Binding the bacterial flagellar assembly factor FliW at this site means meeting two kinds of chemistry at once. Its strands and loops present greasy, aromatic side chains that need covering, interspersed with charged groups and backbone atoms that need either water or a polar partner. Every structure and binding effect described here is computed, not measured.

The target sequence: MKIQSTILGQVEASESEILTFEKGLPGFENENNFILLSIEGNEVYQILQSIHSKEIGFVTANPYLFTSDYTFHLDESTVETLNIESEEDIIALAIVTVKEPFNTSTVNLKAPVIINTTSKKAKQCILENTDYPIRYAIDAQLQKDKG

The starting minibinder, 71 residues long: MESRDELAKEFAGNPQYPGDEGEEIKEAISKVKNPDEMLDVAKKFLGIKSFEELEEFLEKRRKYIREFLNQ

The two are predicted to dock like this:
Amino acid sequence: MKIQSTILGQVEASESEILTFEKGLPGFENENNFILLSIEGNEVYQILQSIHSKEIGFVTANPYLFTSDYTFHLDESTVETLNIESEEDIIALAIVTVKEPFNTSTVNLKAPVIINTTSKKAKQCILENTDYPIRYAIDAQLQKDKG
Amino acid sequence: MESRDELAKEFAGNPQYPGDEGEEIKEAISKVKNPDEMLDVAKKFLGIKSFEELEEFLEKRRKYIREFLNQ
């Protein structure tokens, strides 16, 4: 299928990779279907793109790349909502706020998007019992990766 | 020109925020019910005065995000 993105333009994607956000995302409760779009040549960032609204897409990254001890516990309601049967089916994505200049950009480590890769269900979860910041500067980690 | 509804949705999803005001603008965006109210948020926090200026802002932001993704 063809998906429209104001960031990436027209992109070919498989219907089997559509992620269902039963209640959408905060502020976007009527956007229920997203897809994770890879970017050629970029192994750090991806776009979480609405399949229905070309103007709705979020830059995301694996939070483990920014803090290697990143960990969380999902409550029972989330496990049930996402139909989680195994921990190995779970991935987490941190939403990135792109800023000027680029090194002041931040990742939201406090409220990751949690995805069950088997059920294709997802939601944004707030990690209430953690001190992870909602604005973690990418500069702190990228100085280790600067080639 | 994108529709006003499309511009409002895009602004809500990927706004660029100055300084520490980012949380205040996100809270304001969460309460918006229509594109005109979204333009009011853009006026208050970013000085954007029209949907034409909002479209220009978002086009510049798309370009900037693409540059970010290519580094």

The binder meets FliW mainly through helices 1 and 4. Each candidate makes changes to the parent sequence, the best binder so far, and is compared with it.

## Candidate 1

D20->A removes a loop carboxylate that only grazes the target's R135. Computed binding goes down. A20 has no steady contact, and the binder's E23 loses its salt bridge to R135. The aspartate may help keep this region positioned near the arginine.

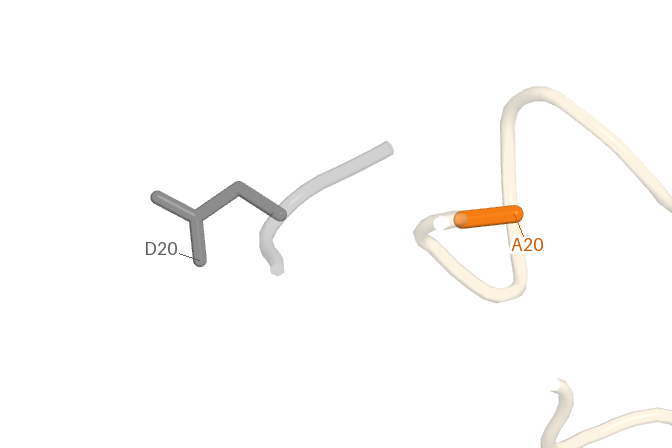
D20->A with the old binder laid onto the new pose, old side chain gray and new orange; target residues, blue in close-ups, are too distant to appear. Each close-up shows one of several predicted models, with close polar atoms joined by dashes; a bond that most other predictions lack is treated as absent in the text.

## Candidate 2

Three changes come together: E10->A, G19->D and I65->R. E10 rests against the target's E55, G19 brushes its K99, and I65 packs between its I7 and V98. Predicted affinity falls sharply, and no reliable pose emerges. Putting a charge between two hydrophobic residues is a plausible cause, though any of the changes could contribute.

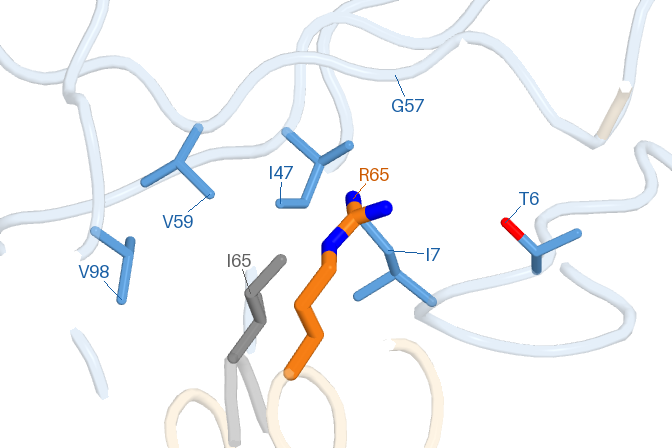
I65->R laid onto the parent's pose, near target I7, V59 and V98.

## Candidate 3

Q16->L replaces a loop glutamine lying just within reach of the target's K99 and E100. Computed binding goes down steeply, leaving the binder without a dependable placement. Such light contacts do not explain so large a loss, although leucine may suit these charged surroundings poorly.

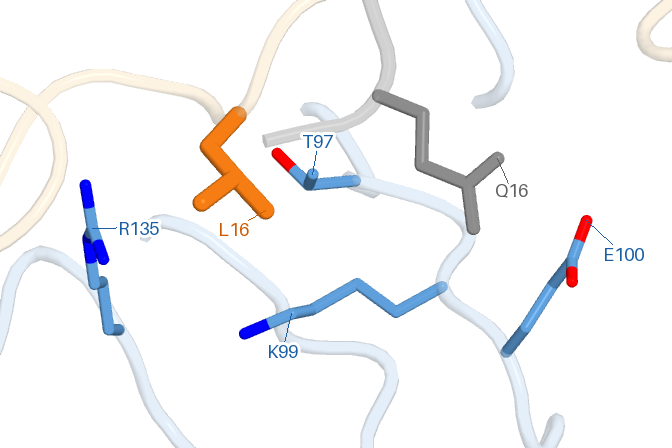
Q16->L laid onto the parent's pose, near target K99 and E100.

## Candidate 4

This candidate pairs Y64->L with Q71->A. Y64 lies across the target's V98, K99, E100 and F102, and Q71 also touches F102. Predicted affinity falls. L64 retains only E100 and F102, while A71 holds nothing steadily. The binder's I65 picks up target V59, but its R61 loses a hydrogen bond to V98's backbone, and its F68 loses V98 and I138. The smaller side chains probably cover this patch less completely.

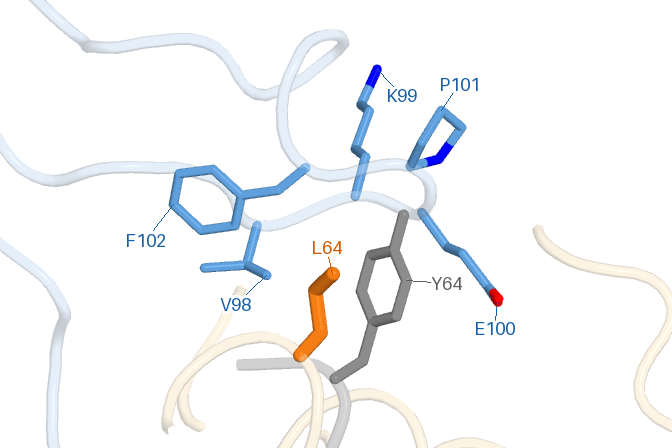
Y64->L beside target residues V98 to F102.

## Candidate 5

The changes are E23->L, R62->H and Q71->M. On the target, E23 forms a salt bridge with R135, R62 leans on T6, and Q71 meets F102. Computed binding goes down. The pose shifts: H62 still touches T6, M71 moves to target L8 and I39, and the binder's P15 reaches target F58. L23 has no lasting partner, so the lost salt bridge may be part of the cost.

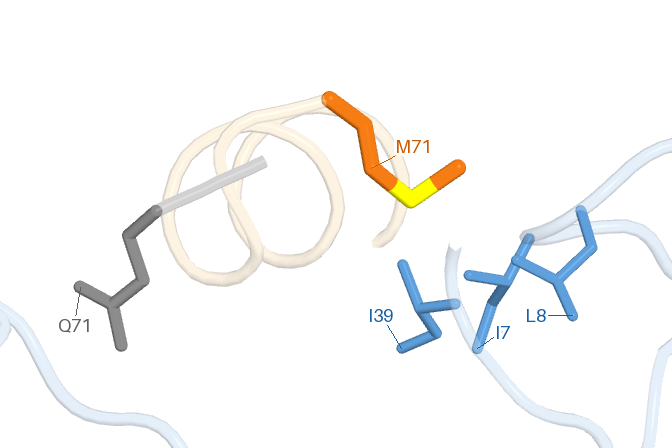
Q71->M near target I7, L8 and I39, with the old binder laid onto the new pose.

## Candidate 6

Next come E6->L, L69->I and Q71->T. E6 sits against the target's like-charged E55, and Q71 against its F102. L69 nestles among target I39, Y45 and I47, with a backbone hydrogen bond to N42. Predicted affinity falls a long way, with no convincing pose. Isoleucine and threonine both branch close to the backbone, which might disturb the end of helix 4, but the changes cannot be separated.

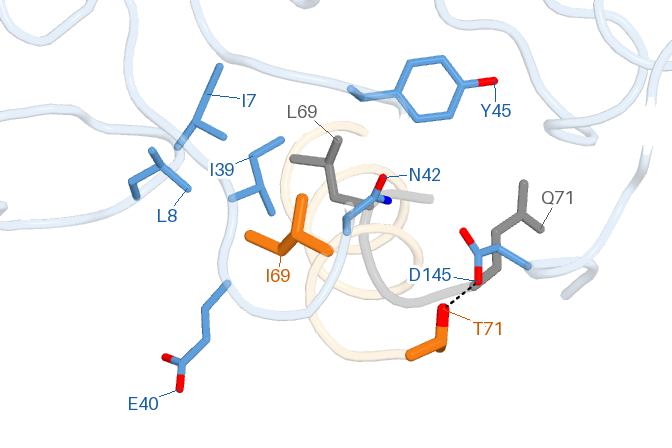
L69->I and Q71->T near target I39, N42 and Y45.

## Candidate 7

Here E23->L accompanies R66->Q. E23 pairs with the target's R135, while R66 packs against target I7 and hydrogen-bonds to the backbone of T6 and I7. Computed binding goes down heavily, and the docking becomes uncertain. Giving up polar links at two separate places may be more than this interface tolerates.

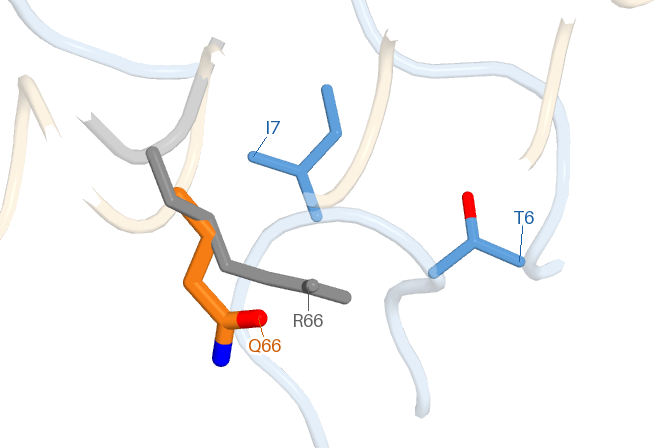
R66->Q beside target T6 and I7.

## Candidate 8

K9->R alters a helix 1 lysine that forms a salt bridge with the target's E31 and touches its E55 and I56. Predicted affinity rises, and this becomes the parent sequence. R9 now makes a salt bridge with E55, and the binder's E10 gains a hydrogen bond to target T6. Arginine's broad, positive tip probably pairs well with E55, which otherwise faces two binder glutamates.

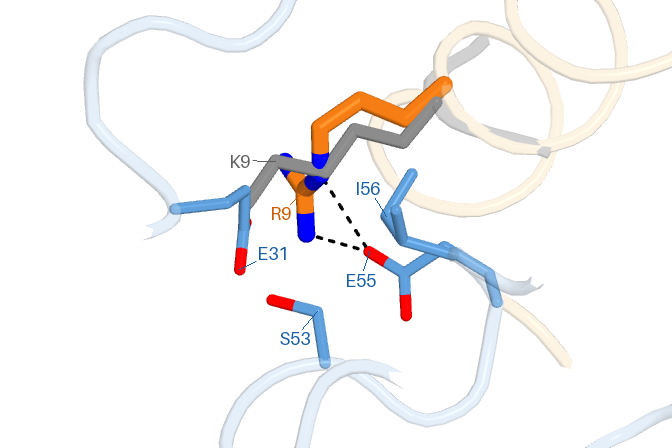
K9->R among target E31, E55 and I56.

## Candidate 9

Y17->P and P18->S move a proline one step along the loop. Y17 just reaches the target's K99, and P18 has no regular partner. Computed binding goes down drastically, and no pose can be trusted. Contacts offer little explanation; removing P18 or shifting the proline may reshape the loop.

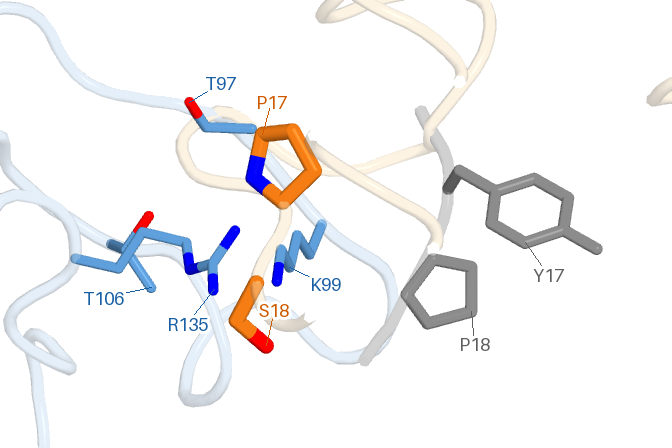
Y17->P and P18->S laid onto the parent's pose, near target T97, K99 and R135.

## Candidate 10

This set is E2->Y, E10->K and G13->L. E2 skims the target's T6, K54 and E55; E10 hydrogen-bonds to T6 and touches E55; G13 lightly meets target F28 and F58. Predicted affinity falls sharply, with no well-defined complex. Reversing the charge at position 10 could disrupt its hydrogen bond, though the two bulkier replacements may also matter.

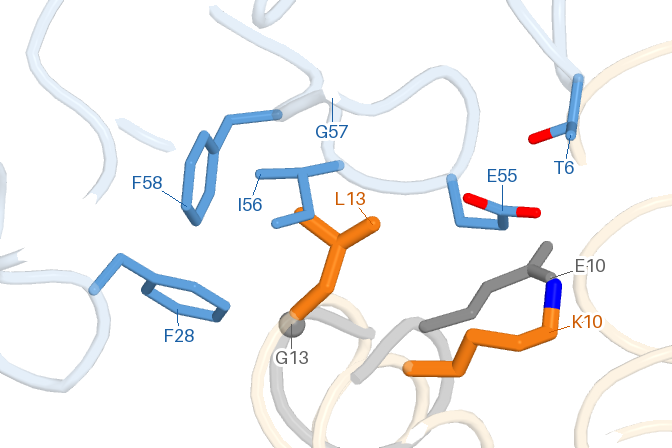
G13->L and E10->K near target T6, F28, E55 and F58.

## Candidate 11

E6->V, G13->M and R66->L all add hydrophobic character. E6 adjoins the target's E55, G13 grazes its F28 and F58, and R66 bonds to its T6 and I7 backbone. Computed binding stays about level, so the parent sequence stands.

V6 still touches E55, and M13 spreads over target F28, I56, G57 and F58. L66 loses the backbone bonds, and E10 loses its bond to T6, while the binder's E2 and E21 gain salt bridges to target K54 and K99. Gains and losses may cancel. Evidently position 13 has room for a side chain, and the pose can survive without R66.

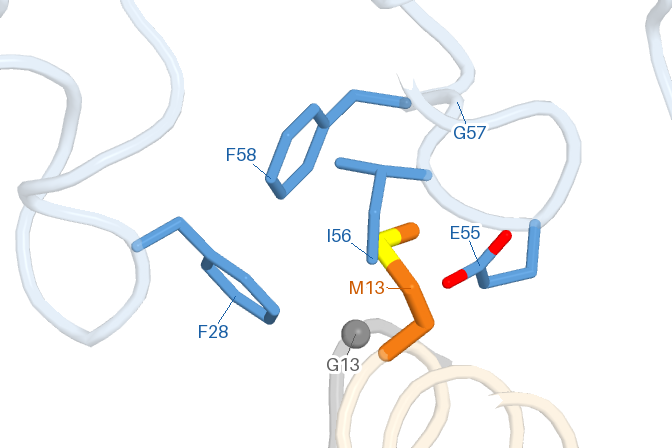
G13->M against target F28, I56, G57 and F58.

## Candidate 12

The changes are E2->M, Q16->N and E21->D. E2 makes glancing contact with the target's T6, K54 and E55, Q16 with its V98 and K99, and E21 has no steady partner. Predicted affinity rises, and all three enter the parent sequence. M2 packs against T6, N16 hydrogen-bonds to target E100, and R9 touches target I56, while D21 remains unengaged. A short amide plausibly suits this charged loop, but the gain belongs to the set.

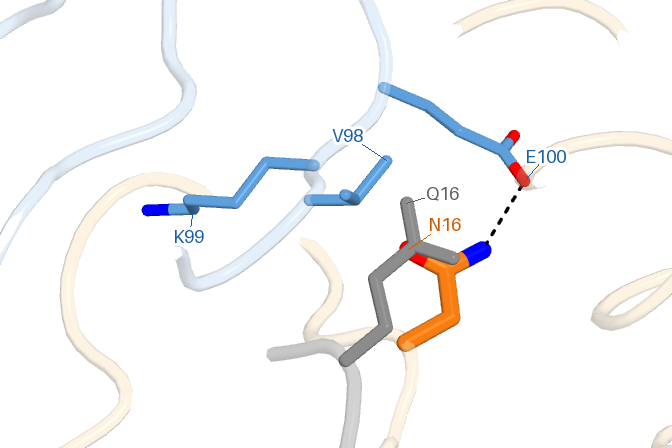
Q16->N beside target V98, K99 and E100.

## Candidate 13

R66->E, E67->V and F68->L rewrite a stretch of helix 4. R66 bonds to the target's T6 and I7 backbone, E67 touches its F102, and F68 sits among its Y45, V96, V98, F102 and I138. Computed binding goes down steeply, without a credible pose. Leucine may underfill the aromatic ring's pocket, and glutamate cannot donate arginine's hydrogen bonds; either could contribute.

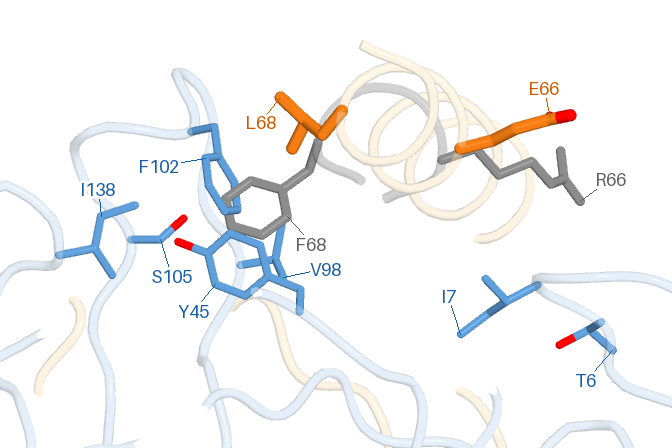
F68->L and R66->E near target T6, I7, Y45, V98 and F102.

## Candidate 14

This candidate combines R9->K, E67->D and L69->A. In the parent, R9 forms salt bridges with the target's E31 and E55, E67 meets its F102, and L69 packs against its I39, Y45 and I47. Predicted affinity falls greatly, and the placement is unreliable. Earlier designs docked with K9, which points toward helix 4, where alanine would leave a hydrophobic gap.

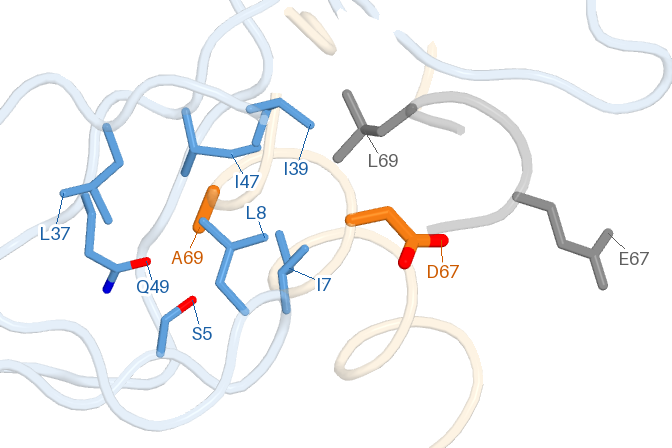
L69->A and E67->D laid onto the parent's pose, near target I7, I39 and I47.

## Candidate 15

D5->E and P15->Y affect two residues with no consistent target contact. Computed binding is essentially unchanged, and neither change is kept. Both replacements stay clear of FliW, which probably explains the neutral result, although the binder's D20 gains a salt bridge to target R135.

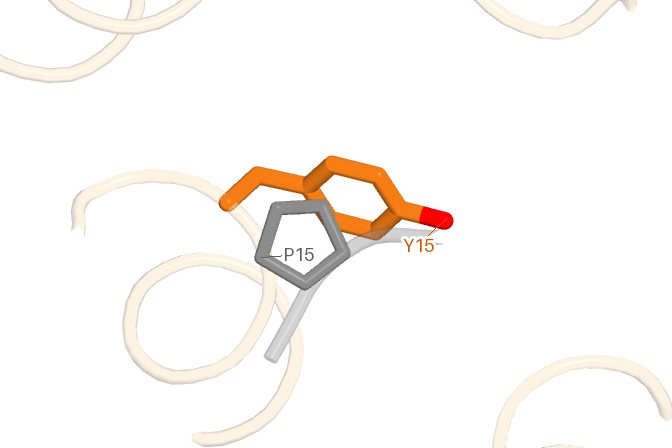
P15->Y, with no target residue close enough to draw.

## Candidate 16

G13->A is paired with Y17->P. G13 only brushes the target's F28 and F58, and Y17 now has no steady contact. Predicted affinity rises, and both changes are kept. A13 packs against both phenylalanines, and P17 against target T97. The binder's A12 also meets F28, and its G19 backbone hydrogen-bonds to target K99.

Alanine probably fills a small gap while steadying the helix. Y17->P also appeared in candidate 9, so the loss there likely involved P18->S or the different parent rather than P17 alone.

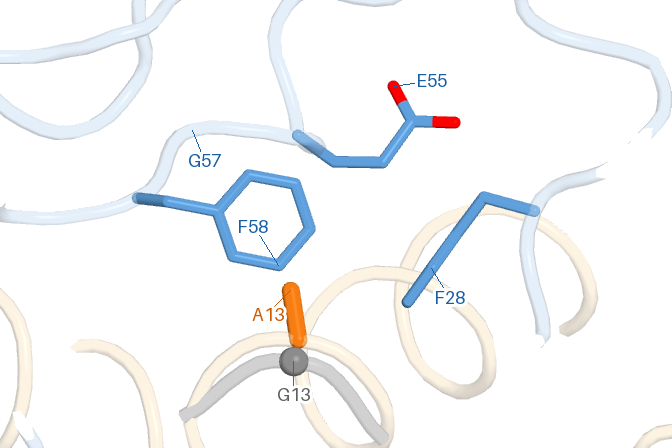
G13->A beside target F28 and F58.

## What this target wants

Candidate 16 is the best design overall, carrying E2->M, K9->R, G13->A, Q16->N, Y17->P and E21->D. Its predicted binding is far stronger than the starting design's, and its modelled interface is confident.

The final sequence: MMSRDELAREFAANPNPPGDDGEEIKEAISKVKNPDEMLDVAKKFLGIKSFEELEEFLEKRRKYIREFLNQ

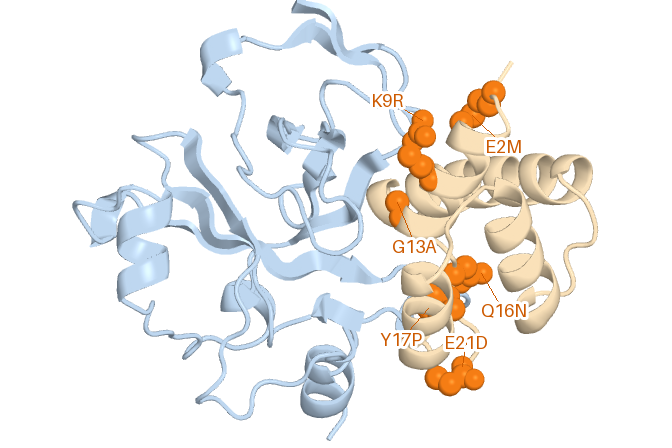
The final complex, target pale blue and binder pale orange, with changed side chains as orange spheres.

The predictions favor keeping helix 4's hydrophobic face: aromatic Y64 and F68 around the target's V98 and F102, with aliphatic I65 and L69 against its I7, I39, Y45 and I47. The binder's R61 and R66 add hydrogen bonds to the target backbone.

On helix 1, they favor arginine at position 9 for the target's E55, glutamate at 10 for its T6, and a nonpolar side chain at 13, with alanine sufficient, for its F28 and F58. Farther along, the preferred pattern is a polar residue at 16, prolines at 17 and 18, and acidic residues at 20 and 23 near the target's R135.

The predictions argue against leucine at 16, removing those acids, and shrinking or charging helix 4's hydrophobic residues. Much of this evidence comes from combined changes, so the overall pattern is firmer than any one position's role.